Mutating a nanobody against a flavin reductase-like protein

The target was a flavin reductase like domain-containing protein from Hyphomonadaceae.

Target sequence: MNIEKSNQSGFDSRAYRDALGCFGTGVCLVAADDANGKPRAITVNSFSSVSLHPPIILWSIDSQSDRYNLFTESELFSVNVLPASDAEVSTHFARYVEAELKGEQLARDSNGVPVYTGALAQFVCRTSWRQKAGDHVVIFGDVIGFNSRDGDALGFFRGNYTSHSIPDLK

Starting nanobody, numbered sequentially along the chain: QVQLVESGGGLVQAGGSLRLSCAASGFTFSETGMAWYRQAPGKEREWVAAISYSGSTIKYADSVKGRFTISRDNAKNTVYLQMNSLKPEDTAVYYCYVTLSGRYWGQGTQVTVSA

Computed backbone of the complex, before any changes:
Amino acid sequence: MNIEKSNQSGFDSRAYRDALGCFGTGVCLVAADDANGKPRAITVNSFSSVSLHPPIILWSIDSQSDRYNLFTESELFSVNVLPASDAEVSTHFARYVEAELKGEQLARDSNGVPVYTGALAQFVCRTSWRQKAGDHVVIFGDVIGFNSRDGDALGFFRGNYTSHSIPDLK
Amino acid sequence: QVQLVESGGGLVQAGGSLRLSCAASGFTFSETGMAWYRQAPGKEREWVAAISYSGSTIKYADSVKGRFTISRDNAKNTVYLQMNSLKPEDTAVYYCYVTLSGRYWGQGTQVTVSA
């Protein structure tokens, strides 16, 4: 018996999650240094662009996440779009609390923000503001630098990894 | 047009010091973080140090902590790298670096540390 359910909708939770899964997404790592200067990351699929002028993005983190304080207290962070080949990287940073970017995975932008070297795109952000939204906090970032490269993207669809291939346009 | 021009490299004996400068133009320097990378012969470029736009966040690679100091002068649009207690393994081309709408590199300045 669950007396303190957070679900106010009365929805069947499985059916709701299944419906949400019909919206295919990319997969990203969000990275920042922890209090000890270790470059930590978390896997998300909640990334969205918000504004072009000025350049603003968002993502959201579960209020119960073991990395909640890290990312809700960081002034600078990066969003790193994962390539199709990185399902194992995605799983690693989704699962392991103490996961840090190491060795060949780690670079830093000109502000010293950790970035994932394997990324298709890197967005370096200053945290703008935060908004509680039910069981998550939405984190807005002002984009202060970015880059990208060609390649296929890692996708997430109906609870499974997939890929987004560059379309055959001709 | 983003321009980054490094200077201050040269030949120095181990234990010595050098100060690198990077003059920047073509962007709003006071709103932009600046970094140094280096590339030794036959190796990939490696990050050395970074300083945020305000100077409030400063980071160093472990191999240079305690020996190198990054600083900036927003009035002169210049970032500096003070390199002390130099070792032969610090021999590299040093690049000024900025991330904006892409990655921008200076032409580099050679630092050679003799044993």
């Amino acid at each position: 018996m669950n007396i303190e359910k957070s679900n106010q909708s009365g929805f069947d939770s499985r059916a709701y999650r299944d419906a949400l899964g019909c919206f295919g997404t990319g997969v990203c790592l969000v990275a920042a240094d922890d209090a000890n200067g270790k470059p930590r990351a978390i896997t998300v699929n909640s990334f969205s662009s918000v504004s072009l002028h000025p350049p603003i993005i968002l993502w959201s983190i579960d209020s119960q996440s073991d990395r909640y304080n890290l990312f809700t207290e960081s002034e600078l962070f990066s969003v790193n779009v994962l390539p199709a080949s990185d399902a194992e990287v995605s799983t690693h940073f989704a699962r392991y609390v103490e996961a840090e970017l190491k060795g060949e995975q780690l670079a830093r932008d000109s502000n010293g923000v950790p970035v994932y070297t394997g990324a298709l795109a890197q967005f370096v952000c200053r945290t703008s503001w935060r908004q509680k939204a039910g069981d998550h906090v939405v984190i807005f970032g002002d984009v202060i630098g970015f880059n990208s490269r060609d390649g296929d993207a890692l996708g997430f669809f109906r609870g499974n990894y997939t890929s987004h291939s560059i379309p055959d346009l001709k | 047009q983003v321009q980054l021009v490094e200077s201050g490299g040269g030949l120095v004996q181990a234990g010595g010091s050098l100060r690198l400068s990077c003059a920047a133009s073509g962007f709003t320097f006071s709103e932009t973080g600046m970094a140094w990378y280096r590339q030794a012969p036959g190796k990939e470029r490696e990050w050395v140090a970074a300083i945020s736009y305000s100077g409030s966040t400063i980071k160093y690679a472990d191999s240079v902590k305690g020996r190198f100091t990054i600083s900036r002068d927003n009035a002169k649009n210049t970032v500096y790298l003070q390199m002390n207690s130099l070792k032969p393994e610090d021999t590299a081309v040093y690049y000024c670096y900025v991330t904006l709408s892409g990655r921008y590199w200076g032409q580099g300045t050679q630092v050679t540390v003799s044993a």

Nothing here was measured, and all structures and effects on binding are computed predictions.

Step 1 introduced Leu100Ile/Gly102Ser into the binder's CDR3, and predicted binding was reduced. Both original residues had formed backbone-to-backbone hydrogen bonds with target Phe146, which lies in a strand. Ile100 kept its bond, but Ser102 only grazed that residue, and binder Thr99 lost its packing against target Gly145. Glycine may have allowed a backbone shape that suited the pairing, although the mutations were not separated. The starting design remained the parent sequence.

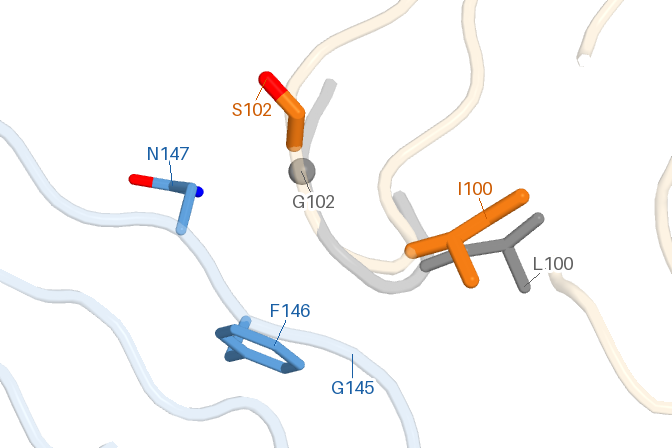
Leu100Ile/Gly102Ser, with old side chains in gray, new ones in orange, and target Gly145, Phe146 and Asn147 in blue. Throughout, dashed lines are the polar contacts of just the one model drawn; the discussion ignores those that don't recur across predictions.

Step 2, Thr57His/Tyr97Ser, brought a large predicted loss. The binder's Thr57 in CDR2 had only brushed target Asn111, whereas its Tyr97 in CDR3 had rested against target Asp109 and Ser110. The variant could not be placed reliably, so its contacts were unknown, but removing the aromatic ring seemed the likelier cause.

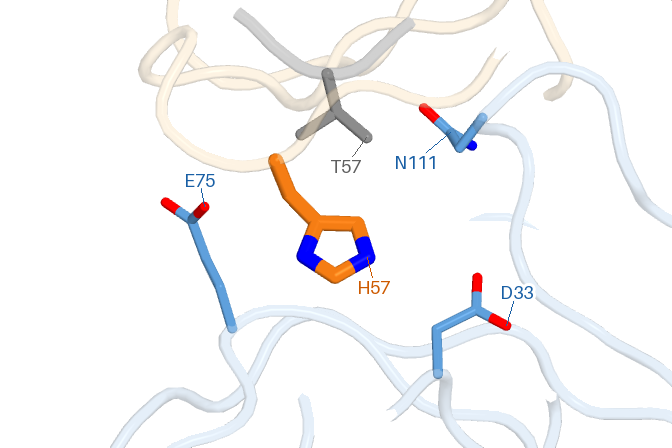
Thr57His with target Asp33, Glu75 and Asn111.

In step 3, Thr99Met/Leu100Ile greatly improved predicted binding. In the binder, position 99 kept its backbone hydrogen bond to target Ser110, and position 100 kept its bond to target Phe146. Threonine had packed against target Gly145 and Phe146, while methionine reached target Val124, Phe146 and Asn147. Its longer, flexible, nonpolar side chain plausibly covered the strands better, though isoleucine may have contributed. Binder Tyr53 also gained a hydrogen bond to target Arg126, and binder Arg103 lost one to target Asn147. Both mutations entered the parent sequence.

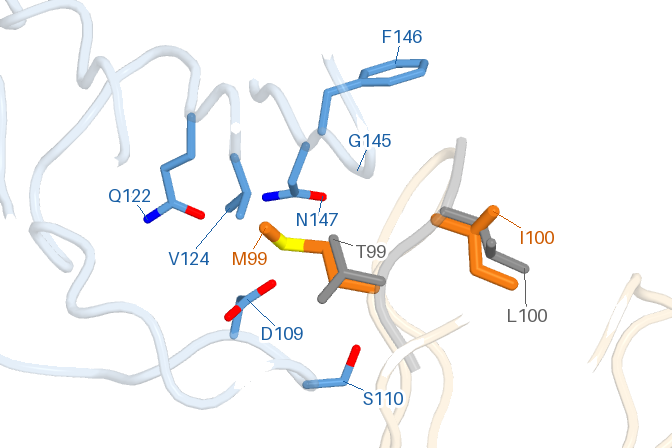
Thr99Met/Leu100Ile with target Ser110, Val124, Phe146 and Asn147.

With Gly33Leu/Tyr53Asn in step 4, computed binding went down sharply. In the parent, binder Gly33 in CDR1 had hydrogen-bonded through its backbone to target Ser110, and binder Tyr53 in CDR2 had engaged target Asn111, Arg126 and Ile144. No dependable complex emerged. Leucine may have crowded a close backbone approach, and asparagine may have lacked the tyrosine's reach.

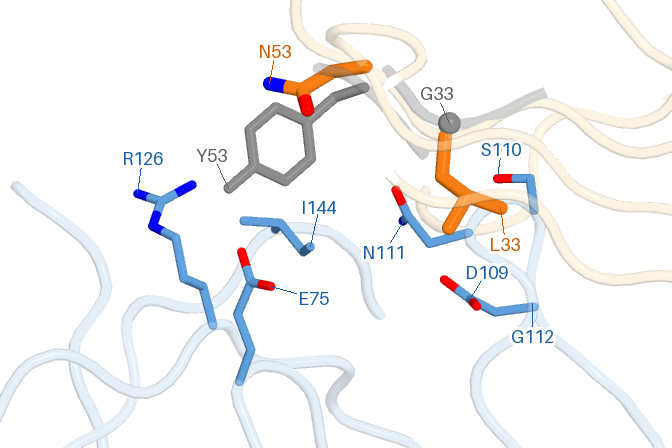
Gly33Leu/Tyr53Asn overlaid on the parent's pose, with target Ser110, Asn111, Arg126 and Ile144.

Step 5 tried Tyr53Thr/Ile100Glu, and predicted affinity decreased steeply. The binder gave up the ring that had lain against target Ile144 and took on a negative charge where its backbone had paired with target Phe146. A carboxylate is costly to shield from water without a partner, but the binding geometry was too uncertain to blame either mutation.

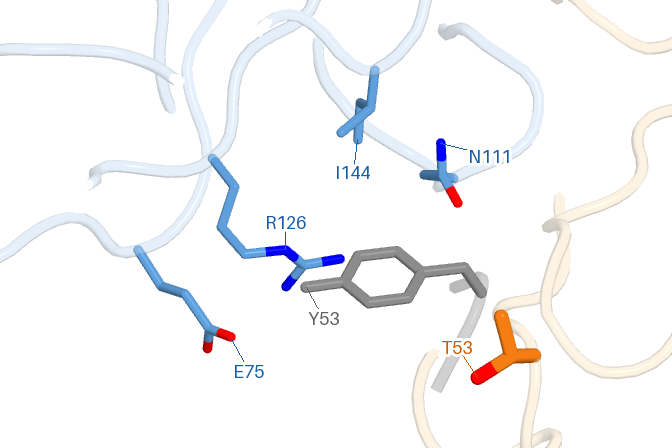
Tyr53Thr with target Asn111, Arg126 and Ile144.

Step 6 combined Ser54Asp/Met99Thr/Ile100Leu/Arg103Asp and gave a predicted loss. Back as threonine, binder residue 99 hydrogen-bonded to target Ser110 and touched target Gly145, but no longer covered target Val124, Phe146 or Asn147. Binder Asp103 scarcely reached target Asn147, and position 54 had no lasting contact in either form. Binder Tyr53 also lost its hydrogen bonds. The result was consistent with a benefit from the step 3 pair, without isolating it.

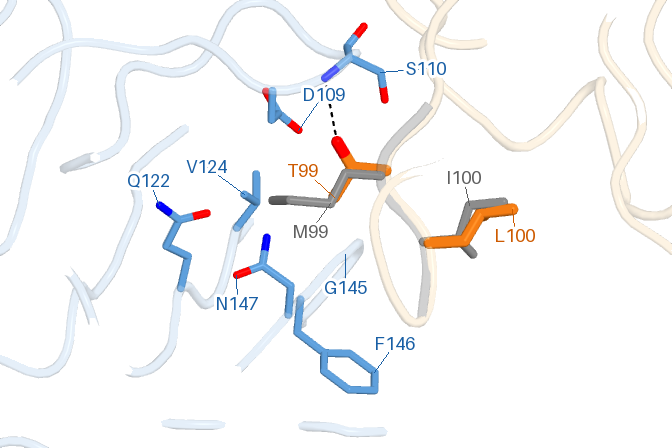
Met99Thr/Ile100Leu with target Ser110, Val124, Gly145 and Phe146.

Step 7 made the single CDR2 mutation Ile51Leu, and computed binding went up. Either side chain only skimmed target Ser110 and Asn111, and binder Tyr53 lost its hydrogen bond to target Arg126, so the contacts did not explain the gain. Leu51 was carried into the parent sequence.

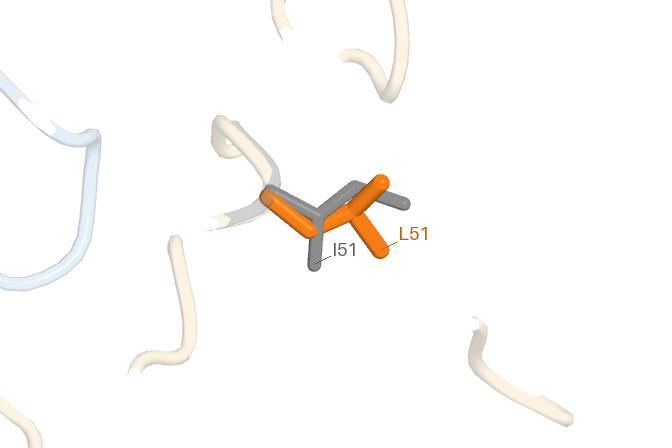
Ile51Leu, with no target residue near enough to be drawn.

Tyr53Arg/Arg103Glu, in step 8, reduced predicted binding. Binder Tyr53 had packed against target Arg126 and Ile144, whereas arginine put a positive charge beside the equally positive target Arg126. Binder Glu103 kept the packing against target Asn147 and added a hydrogen bond, while binder Ser52 lost contact with target Asn111. Lost packing and charge repulsion around CDR2 may have outweighed the new bond.

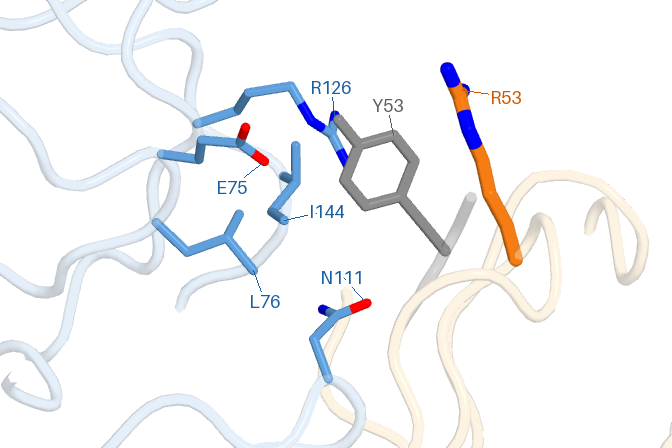
Tyr53Arg with target Asn111, Arg126 and Ile144.

Step 9, Ala35Gly/Leu51Ile/Ser52Val/Arg103Glu, produced a predicted gain. Binder Glu103 again hydrogen-bonded to target Asn147, whose amide is a natural partner for a carboxylate. Binder Val52 lay against target Asn111 as serine had, Gly35 gave up most of alanine's contact with target Ser110, and position 51 stayed peripheral. The binder's Lys59, Val98 and Met99 gained packing against target Gly112, Ser110 and Gly145 respectively, although its Tyr53 largely disengaged and Met99 left target Val124. Removing the methyl at position 35 may have let the target loop settle differently, but no single mutation could be credited. All four were kept, undoing step 7.

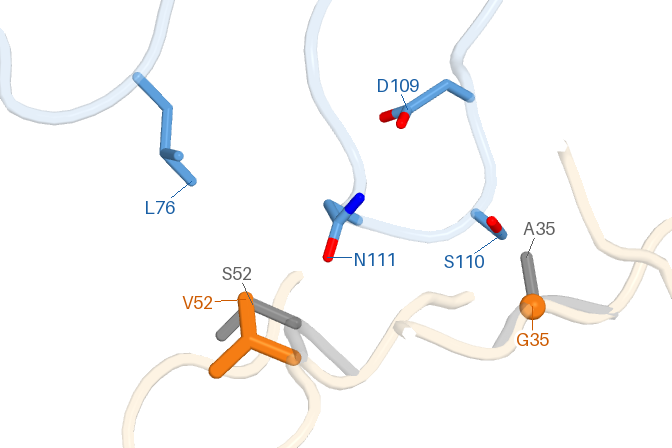
Ala35Gly/Ser52Val with target Leu76, Asp109, Ser110 and Asn111.

After Tyr53Arg/Ser56Gly in step 10, predicted binding was essentially unchanged. Binder Arg53 again sat near the like charge of target Arg126, position 56 made no persistent contact before or after, and binder Gly33 gained a backbone hydrogen bond to target Asn111. Unlike in step 8, the tyrosine being replaced was hardly in contact, so there may have been less to lose. The parent sequence stayed as it was.

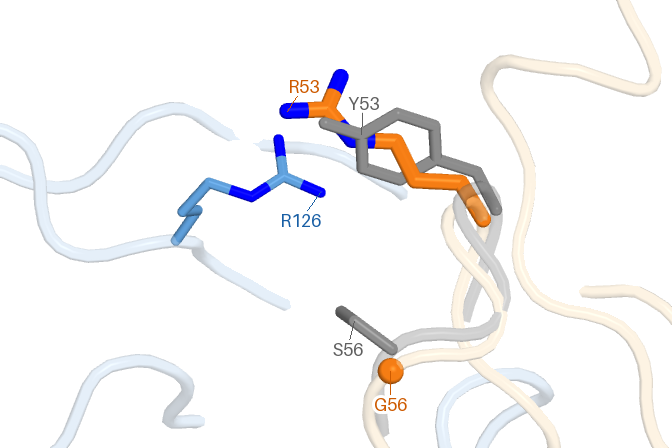
Tyr53Arg/Ser56Gly with target Arg126.

Step 11 tested Gly35Asn alone, and predicted affinity decreased greatly. This CDR1 glycine had made only glancing contact with target Ser110, yet its replacement left no trustworthy placement of the binder. Since both alanine and glycine had been accommodated, the likely reading was that there was room only for a very small residue. A position with little contact can still be tightly constrained.

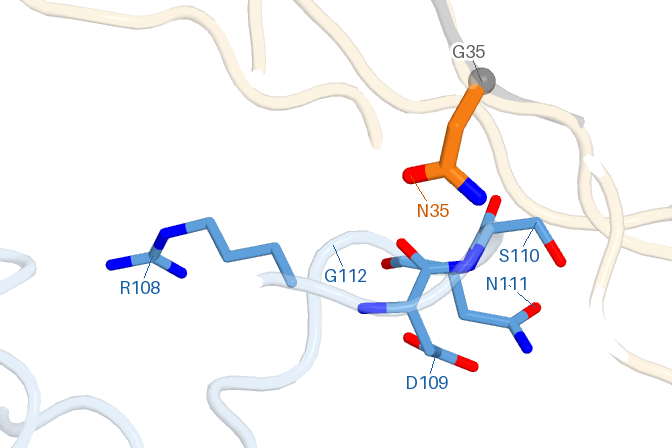
Gly35Asn overlaid on the parent's pose, with target Arg108 through Gly112.

A large predicted loss followed Gly33Gln/Met99Ser in step 12. Both binder positions had made backbone hydrogen bonds to target Ser110, and methionine had also spanned target Asp109, Gly145, Phe146 and Asn147. The new contacts could not be established. Serine was probably too short to cover that surface, while glutamine added bulk close to the target loop.

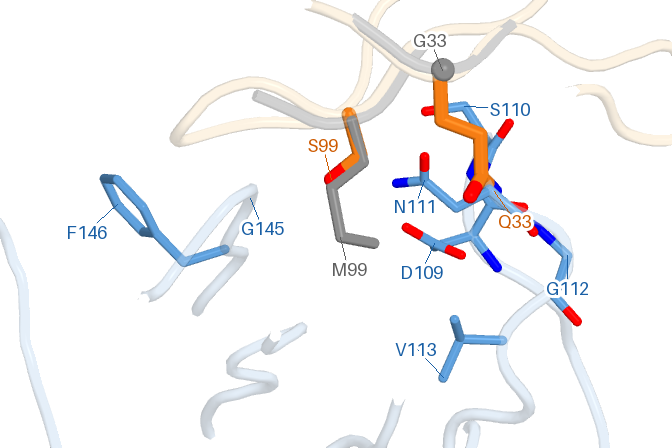
Gly33Gln/Met99Ser overlaid on the parent's pose, with target Asp109, Ser110, Gly145 and Phe146.

Step 13 introduced Gly33Pro/Gly102Thr, and computed binding went far down. These binder glycines had bonded through their backbones to target Ser110 and Phe146 respectively, and the variant had no convincing bound arrangement. Proline lacks a backbone amide hydrogen, and both replacements restrict backbone shape, so either could have disturbed the fit.

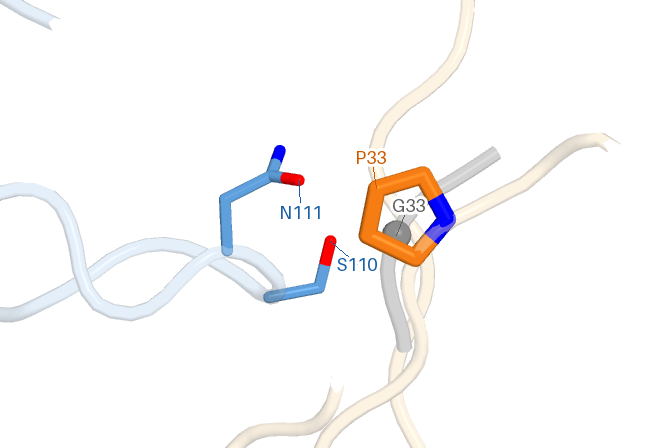
Gly33Pro with target Ser110 and Asn111.

In step 14, Val98Ser/Ser101Ile strongly reduced predicted binding. Within the binder's CDR3, Val98 had leaned on target Ser110 and Ser101 on target Phe146. The mutations made the first position polar and the second bulky and branched. Either might have upset the neighboring backbone bonds, but the modelled complex was too uncertain to show this.

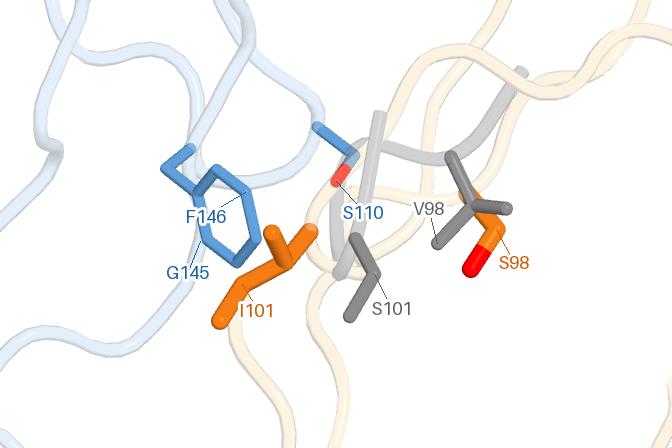
Val98Ser/Ser101Ile overlaid on the parent's pose, with target Ser110, Gly145 and Phe146.

Step 15 took Gly102Thr by itself, and predicted affinity decreased. Threonine kept the backbone pairing with target Phe146 and added a hydrogen bond to target Asn147. However, binder Glu103 lost its own bond to that asparagine, and binder Met99 came away from target Gly145, so the new bond appeared to come at its neighbors' expense. The loss was smaller than in step 13, suggesting that proline at binder position 33 had done additional harm.

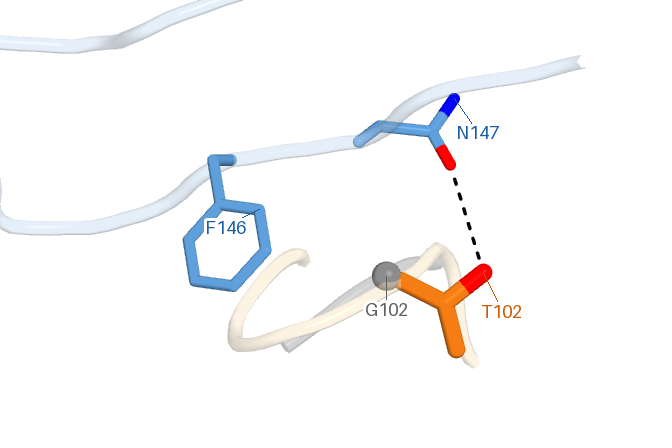
Gly102Thr with target Phe146 and Asn147.

Step 16, Ala50Trp/Ile51Leu/Val52Ile/Tyr97Phe, gave a large predicted loss. Binder Ala50 and Val52 had both sat against target Asn111, and binder Tyr97 against target Asp109 and Ser110. With no reliable structure for the variant, crowding by tryptophan was a reasonable guess, though the subtler mutations, including removal of the tyrosine hydroxyl, could not be excluded.

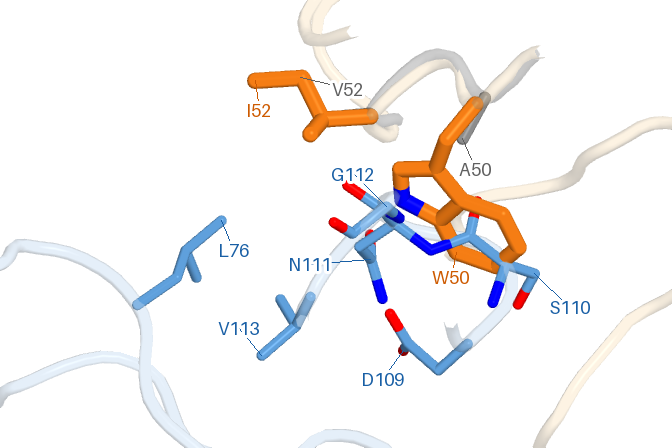
Ala50Trp/Val52Ile overlaid on the parent's pose, with target Leu76, Ser110, Asn111 and Gly112.

With Met34Tyr/Lys59Asn/Tyr97His/Ile100Val in step 17, computed binding went down heavily. Binder positions 34 and 100 kept their backbone bonds to target Ser110 and Phe146, and binder His97 still lay against target Asp109 and Ser110. The clearest change was at binder position 59, where lysine had formed a salt bridge with target Asp33 and a hydrogen bond to the backbone of target Gly112. The shorter, neutral asparagine made neither, which may explain much of the loss. Binder Glu103 also lost its hydrogen bond, and new ones from binder Gly33 and Tyr53 did not compensate.

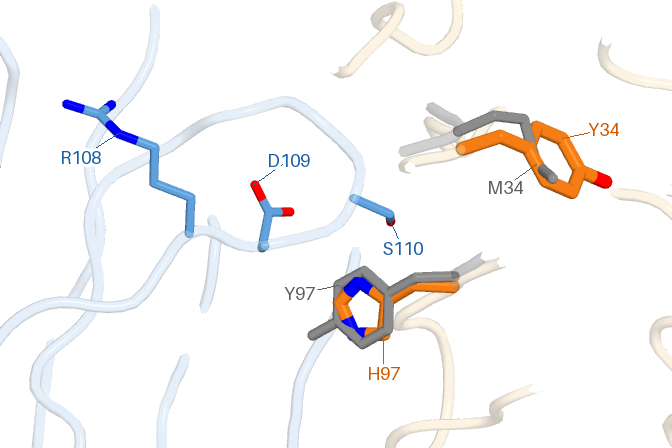
Met34Tyr/Tyr97His with target Arg108, Asp109 and Ser110.

Step 18 introduced Ala50Tyr/Ile100Met/Ser101Val/Gly102Tyr, and predicted binding was greatly reduced. Binder Ala50 had touched target Asn111, and binder residues 100 to 102 had all engaged target Phe146. Aromatic rings at two formerly tiny positions may have obstructed both patches, but the variant could not be positioned with confidence.

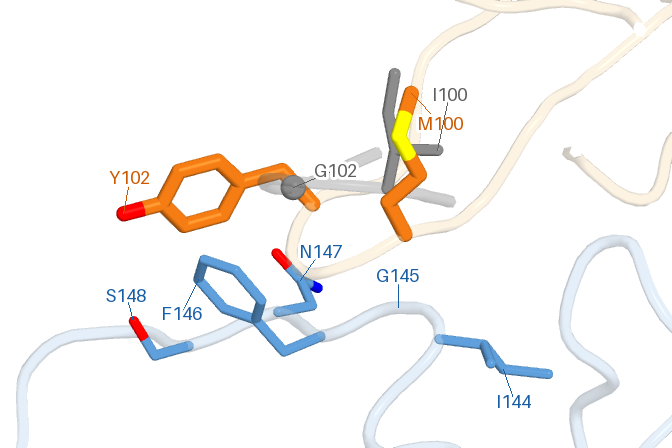
Ile100Met/Gly102Tyr overlaid on the parent's pose, with target Ile144 through Ser148.

The best design was the one from step 9, which differed from the start by Ala35Gly/Ser52Val/Thr99Met/Leu100Ile/Arg103Glu. Its predicted binding was greatly improved over the start, and its interface was modelled with confidence.

Final sequence: QVQLVESGGGLVQAGGSLRLSCAASGFTFSETGMGWYRQAPGKEREWVAAIVYSGSTIKYADSVKGRFTISRDNAKNTVYLQMNSLKPEDTAVYYCYVMISGEYWGQGTQVTVSA

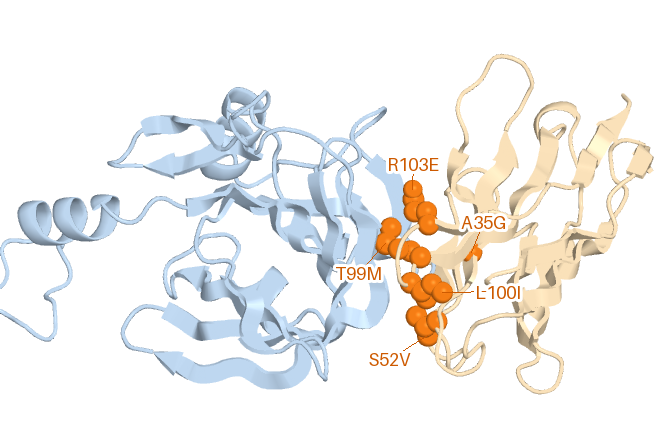
The final complex, with the target in pale blue, the binder in pale orange and side chains that differ from the start as orange spheres.

Overall, the predictions favored a binder that brought its backbone close to two parts of the target: binder residues 33, 34 and 99 bonded to target Ser110, and binder residues 100 and 102 to target Phe146. They favored glycine at binder positions 33 and 102, a very small residue at 35, and probably a small one at 50. Larger residues at these sites were the main thing to avoid, although only positions 35 and 102 were tested alone.

Among the binder's side chains, the predictions favored a long, nonpolar Met99 together with Ile100, supported by Tyr97, Val98 and a small Ser101. They also favored keeping the positive Lys59 opposite target Asp33, and the best design placed Val52 against target Asn111 and the hydrogen-bond acceptor Glu103 beside target Asn147. These preferences came from combined mutations and were less certain individually. Arginine at binder position 53, near target Arg126, showed no predicted advantage, while framework Tyr37 and Trp47 contacted target Arg108 and were never varied.